Scientist: A histidine stands out among the leucines and asparagines of this site, on a DB domain-containing protein (a domain of unknown function) from Rhabditida.

The target sequence is: MKACCARQTTADKECKKKFCGFNAINQNNILHFLNMCSPRNDTVRLMWDCASSKRDHVQCCKKKNVLPACMPYCQASHRTPIDYLNHLICLQNFNTIRDCFKDYLNGNPNIYGDQ

The starting minibinder, 92 residues long, is: PKMSERDIRRIIRRILIFAQVEFLRDVGSDHSHHHHHHDDDFSDRLDRRIENFTDFLTSQLMRFLRHNGIDTDEDDIKDEIRRLFDELRRQN

Structure prediction before any mutation:
């Protein structure tokens, strides 16, 4: 994840320093992340692209019992974390969806081809 | 859809408490200060950040509650968030 964030040169440096990493962002601090970083350029979208690898994670999310109404957050190609603000109940699934992203990236190159 | 209003309120309160804790941990961890000093500039910046985050949380919670057909007084929600911030700051 960090190698991908480093290539996102237009993303806010403070936000990348604080929140780039699967251990750095969780269901407890996502609202703080959104408050700080959503007004700063395209930072939230760019960092989420790095986390999700812009892939469909529905199969992993189904295996881990993500709520059906929250399944769009597993399809990260068209969703950003800003949508969590409209579906606060889905924050209960945030760590599960994050872990699906982490598991994928552990076995695959990032969106820039880095290993 | 089987969640009661009581269950929804309990989950939302937990989300708010944890969000406020993480916010205070981050913005309150100013590493530039010595012990026993009057830092009005830091205190003013912290108060402004707390109020900004309070407004953010209030606005998002009101949108969520209205989306779900729950009519709640915005001032009551803001007062609850402020009360929780005051409580969390006393514990530190």
């Amino acid at each position: 994840m960090k190698a991908c964030c480093a290539r996102q040169t237009t993303a806010d440096k403070e936000c990348k320093k604080k929140f780039c990493g699967f251990n750095a962002i969780n269901q407890n601090n996502i609202l703080h992340f959104l408050n700080m970083c959503s007004p700063r350029n395209d930072t939230v979208r760019l960092m989420w692209d790095c986390a999700s690898s812009k892939r469909d994670h529905v199969q992993c999310c189904k295996k881990k019992n993500v709520l059906p109404a929250c399944m769009p957050y597993c399809q990260a190609s068209h969703r950003t974390p800003i949508d969590y603000l409209n579906h606060l109940i889905c924050l209960q699934n945030f760590n599960t969806i994050r872990d699906c992203f982490k598991d994928y990236l552990n076995g695959n190159p990032n969106i820039y081809g880095d290993q | 859809p089987k969640m009661s209003e009581r269950d929804i309120r309990r989950i939302i309160r937990r989300i708010l408490i944890f969000a406020q804790v993480e916010f205070l941990r981050d913005v309150g961890s100013d590493h530039s200060h010595h012990h026993h000093h009057h830092d009005d500039d830091f205190s003013d910046r912290l108060d402004r950040r707390i109020e900004n985050f309070t407004d953010f949380l209030t606005s998002q919670l009101m949108r969520f509650l209205r989306h779900n057909g729950i009519d709640t007084d915005e001032d009551d929600i803001k007062d609850e968030i402020r009360r929780l911030f005051d409580e969390l700051r006393r514990q530190n």

How do they meet?

Colleague: That histidine, target His32, meets Phe23 and Asp26 from the binder's first helix and Phe53 from its second. Both helices also reach a hydrophobic stretch around target Leu88. All structures and binding effects here are computed predictions, so experiments might show something different.

Scientist: Would A19S, in the binder's first helix, be considered an affinity-maturing substitution?

Colleague: Yes, it is predicted to mature affinity. Alanine rests against target Leu31 and so does serine, which adds a hydroxyl while staying small. Binder Phe56 now reaches Leu31 too, so subtle repacking may explain the gain. Ser19 is carried forward.

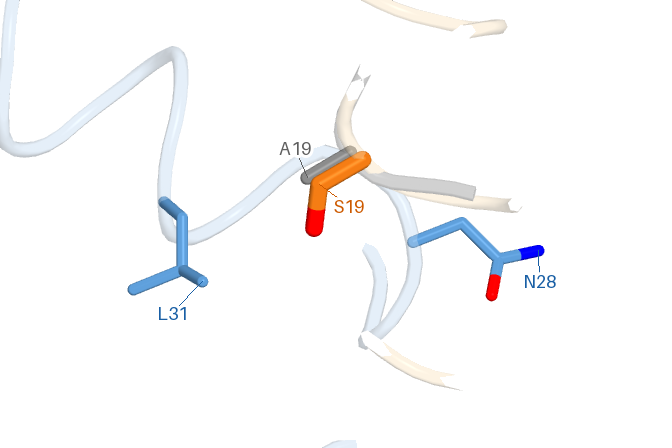
A19S beside target Asn28 and Leu31, with the old side chain gray, the new one orange and target residues blue. Here and below, any dashes link polar atoms that lie close in one sampled model; the description keeps to bonds found in a majority of the models.

Scientist: Is the second-helix pair F53L and F56L neutral as far as binding goes?

Colleague: No, it is predicted to be highly detrimental. Binder Phe53 covers target Leu31, His32 and Asn35, while Phe56 covers Leu31, Leu34 and Asn35. With two leucines, no reliable bound arrangement emerges. The broad rings probably cover this helix better, though the double mutant cannot tell us which matters more. Both phenylalanines stay.

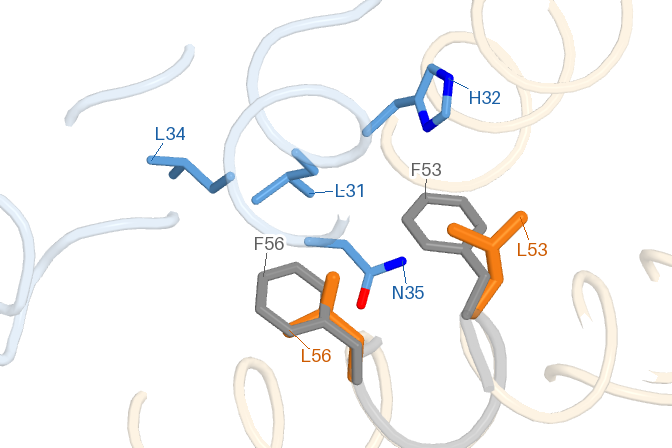
F53L and F56L laid onto the earlier design's pose, with target Leu31, His32, Leu34 and Asn35.

Scientist: Does L61H, also in the second helix, improve complementarity with the target?

Colleague: No, modelled binding worsens. Binder Leu61 only grazes target Leu88, and histidine makes no lasting contact. So small a loss explains little, but a polar ring might disturb the binder's own packing. Leu61 stays.

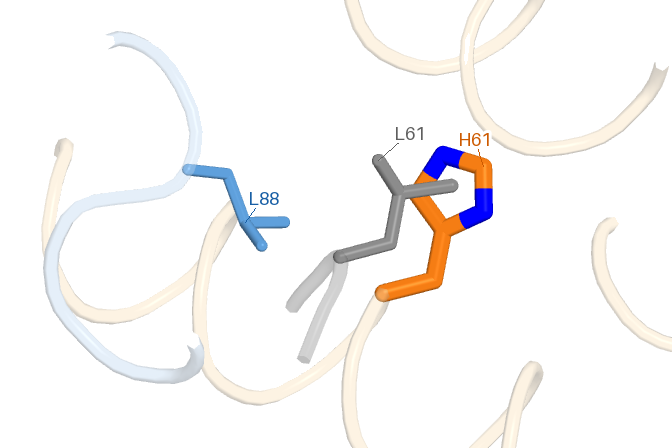
L61H with target Leu88.

Scientist: Would Q60V, next door, mature affinity?

Colleague: Yes, predicted affinity rises. In the best design so far, binder Gln60 just brushes target Leu88, whereas valine nestles against both Leu85 and Leu88. A compact hydrocarbon plausibly suits those leucines better than a polar amide. Although binder Ile11 loses its packing against target Gln92, this mutant becomes the best design so far.

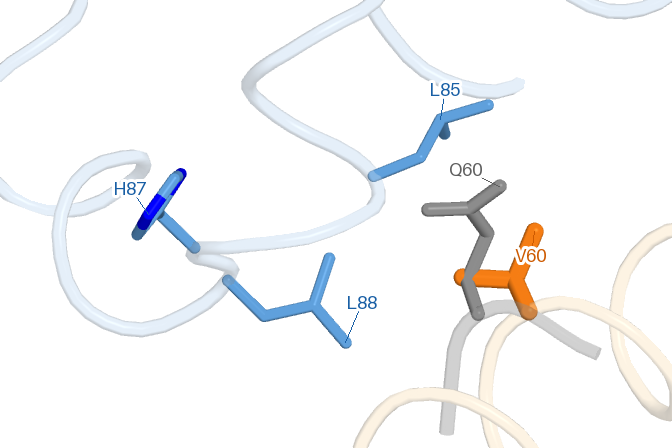
Q60V with target Leu85, His87 and Leu88.

Scientist: Is F23M, in the first helix, a neutral substitution?

Colleague: No, the prediction is far worse. Binder Phe23 lies against target His32, and the methionine mutant cannot be placed with confidence. A flexible chain seems a poor replacement for a flat ring against histidine. Phe23 stays.

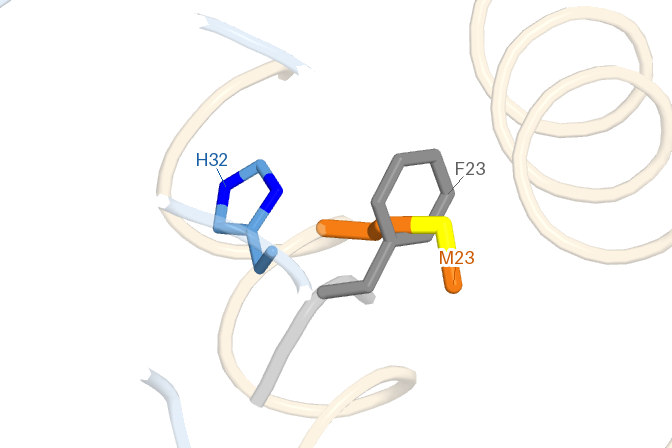
F23M laid onto the earlier design's pose, with target His32.

Scientist: Does S19H improve the fit at the interface?

Colleague: No, predicted binding worsens sharply. Binder Ser19 sits against target Leu31, and histidine leaves the complex without a dependable arrangement. Since alanine and serine both fit, the likely problem is bulk. Ser19 stays.

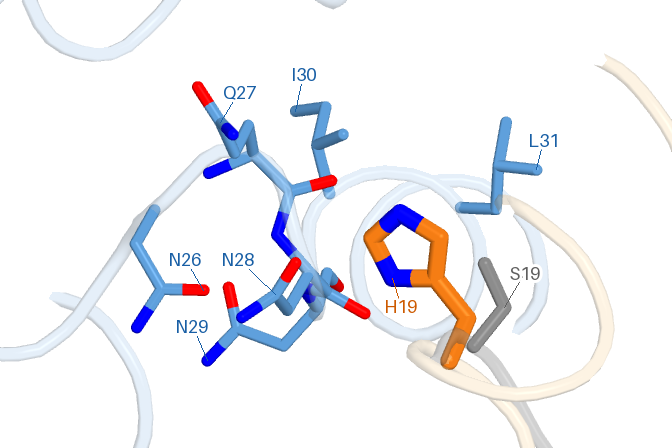
S19H laid onto the earlier design's pose, with target Asn26 through Leu31.

Scientist: Would I15V with F64L, one in each helix, count as affinity maturation?

Colleague: No, together they erode computed affinity. Binder Ile15 touches target Leu88 and Leu91, but the shorter valine keeps only Leu88. At binder position 64, leucine keeps target Leu88 while trading Ile89 for Asn86, and binder Arg63 loses its hydrogen bond to Asn86. Thinner hydrophobic coverage may be the cost, though neither substitution can be blamed alone. Neither is kept.

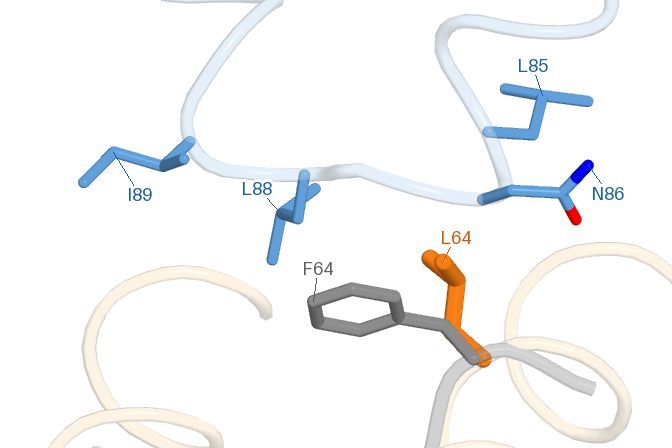
F64L with target Leu85, Asn86, Leu88 and Ile89.

Scientist: Is M3Y, in the binder's opening loop, neutral for binding?

Colleague: Yes, it is predicted to be about neutral. In the best design so far, Met3 leans on target Ile89, and tyrosine does the same. Either large side chain apparently supplies enough nonpolar surface. The mutant is not adopted.

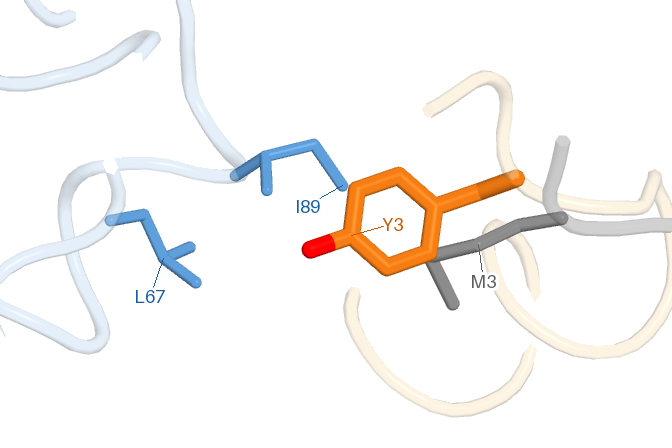
M3Y with target Leu67 and Ile89.

Scientist: Does M3V improve complementarity there?

Colleague: No, modelled binding is much worse. Where methionine reaches target Ile89, the valine mutant has no trustworthy placement at all. Short, branched valine may lack the reach that methionine and tyrosine share, although that contact hardly explains so large a drop. Valine is discarded.

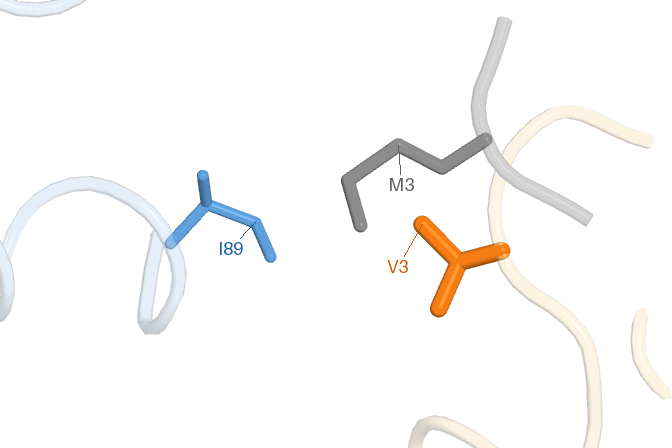
M3V laid onto the earlier design's pose, with target Ile89.

Scientist: Would M3E together with F56L mature affinity?

Colleague: No, predicted affinity erodes severely. Binder Met3 contacts target Ile89, and binder Phe56 spans target Leu31, Leu34, Asn35 and Leu85. The mutant finds no convincing way to sit on the target. A charge beside isoleucine could hurt, as could losing the ring, but their effects cannot be separated. Both substitutions are dropped.

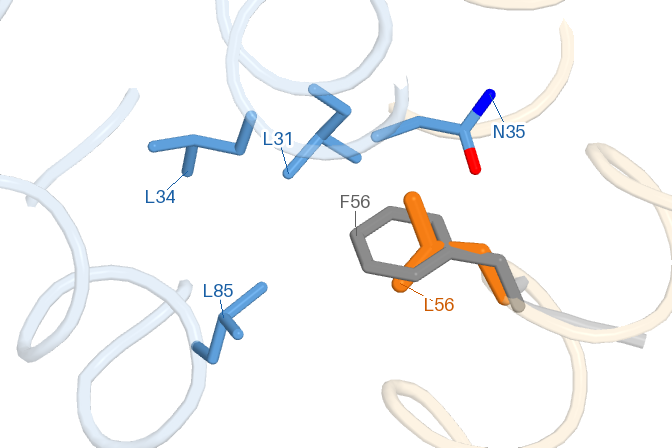
F56L with target Leu31, Leu34, Asn35 and Leu85.

Scientist: Is M3Y combined with I11L, in the first helix, a neutral change?

Colleague: No, it is predicted to be beneficial. Binder Tyr3 preserves the contact with target Ile89. Binder Ile11 only skims target Ile89 and Gln92, while leucine, branching farther from the backbone, settles against both. Because M3Y alone is about neutral, the gain probably comes from Leu11, by itself or in concert with Tyr3. Both join the best design so far.

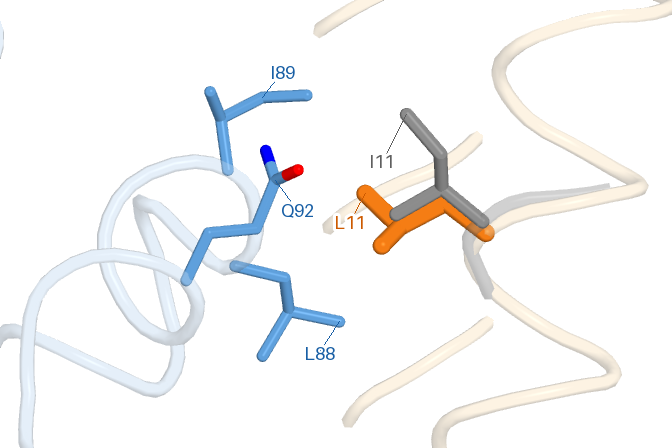
I11L with target Leu88, Ile89 and Gln92.

Scientist: Does H67Q, in the second helix, improve complementarity?

Colleague: No, expected binding is essentially unchanged. Binder His67 has no persistent target contact, while glutamine forms a hydrogen bond to the backbone of target Asn86. That bond may merely replace one with water. His67 stays.

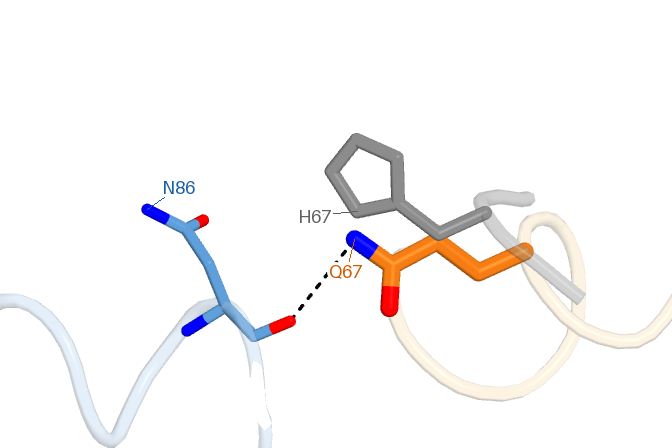
H67Q with target Asn86.

Scientist: Would F23M be affinity-maturing with Tyr3 and Leu11 now in the binder?

Colleague: No, it again erodes predicted affinity badly. Phenylalanine still rests on target His32, and methionine again leaves the binding geometry uncertain. The gain elsewhere does not seem to make that ring dispensable, and Phe23 stays.

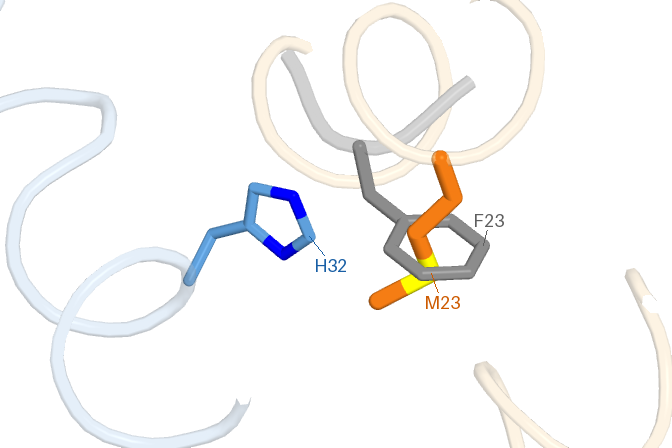
F23M with target His32.

Scientist: Is F18N with H35Y neutral as far as binding goes?

Colleague: Yes, roughly neutral in the prediction. In the binder's first helix, Phe18 lies against target Asn28, and asparagine keeps that contact while adding a hydrogen bond. Binder position 35, in a loop, makes no consistent target contact with either side chain. Amide pairing may offset the lost ring surface, though neither substitution appears alone. Neither is carried forward.

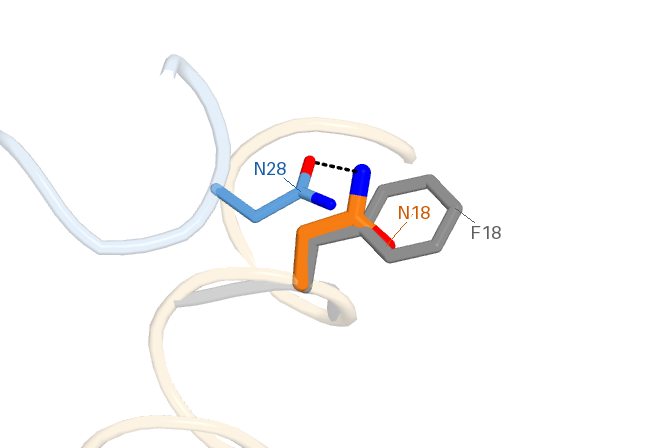
F18N with target Asn28.

Scientist: Does N68H, in the second helix, improve the fit with the target?

Colleague: No, computed binding stays about level. Binder Asn68 has no regular partner on the target, and histidine only grazes target Ile89, presumably too lightly to matter. Asn68 stays.

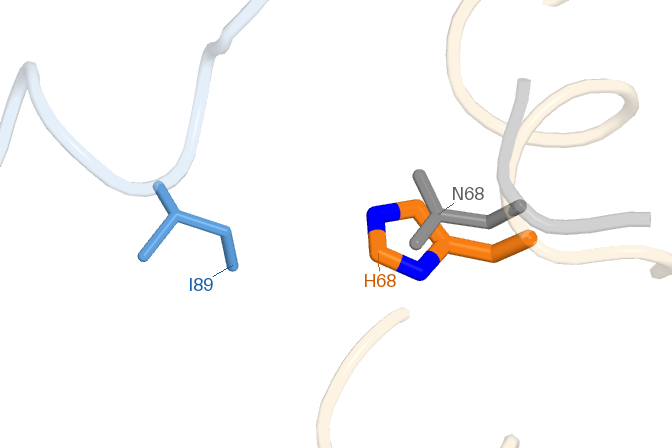
N68H with target Ile89.

Scientist: Would L61H mature affinity in the best design so far?

Colleague: No, it erodes predicted affinity here too. Binder Leu61 brushes target Leu88, and histidine now brushes both Leu31 and Leu88. These faint contacts do not explain the loss, but both L61H mutants fit the idea that the binder's own packing prefers a nonpolar residue here. Leu61 stays.

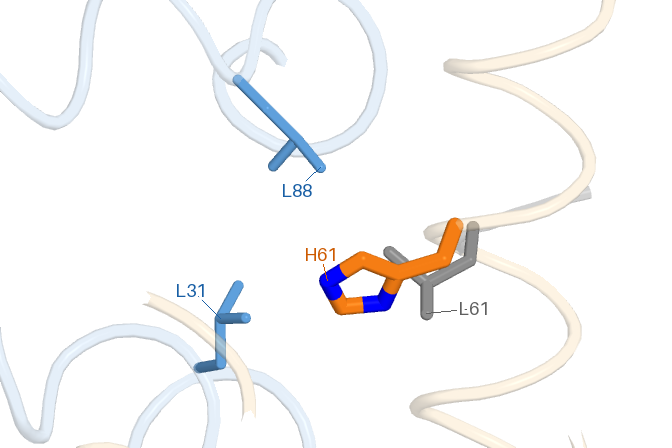
L61H with target Leu31 and Leu88.

Scientist: Which design comes out best overall?

Colleague: The one carrying M3Y, I11L, A19S and Q60V. It is predicted to bind far better than the start, with a confidently modelled interface.

Its sequence is: PKYSERDIRRLIRRILIFSQVEFLRDVGSDHSHHHHHHDDDFSDRLDRRIENFTDFLTSVLMRFLRHNGIDTDEDDIKDEIRRLFDELRRQN

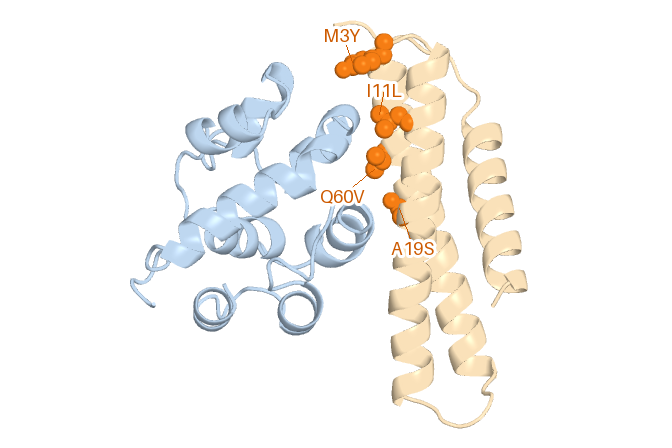
The whole final complex, with the target pale blue, the binder pale orange and side chains that differ from the start as orange spheres.

Scientist: So what does this target want from a binder?

Colleague: The predictions favor covering two patches. Around target Leu31, His32, Leu34 and Asn35, they favor aromatic rings at binder positions 23, 53 and 56. The evidence is clearest for Phe23, since the other two change only in double mutants. Nearby, position 19 does best small, with serine ahead of alanine.

Around target Leu85, Leu88, Ile89 and Gln92, they favor well-fitted hydrophobic side chains: binder Leu11, Val60, the Ile15 and Phe64 pair, and a long residue such as tyrosine or methionine at position 3.

Polar contacts complete the modelled interface. Binder Glu22 meets target Asn28 and Asn29, binder Asp26 hydrogen-bonds to target His32, and binder Asp26 and Asp30 form salt bridges with target Lys18, although Asp30 also lies near the like-charged target Glu14. No mutant tests their worth.

The predictions argue against trimming the rings around target His32, crowding binder position 19, shortening position 3 to valine or putting histidine at 61. Mutants that add a hydrogen bond at 18 or 67 come out level, while predicted gains accompany closer packing against the target's leucines and isoleucine.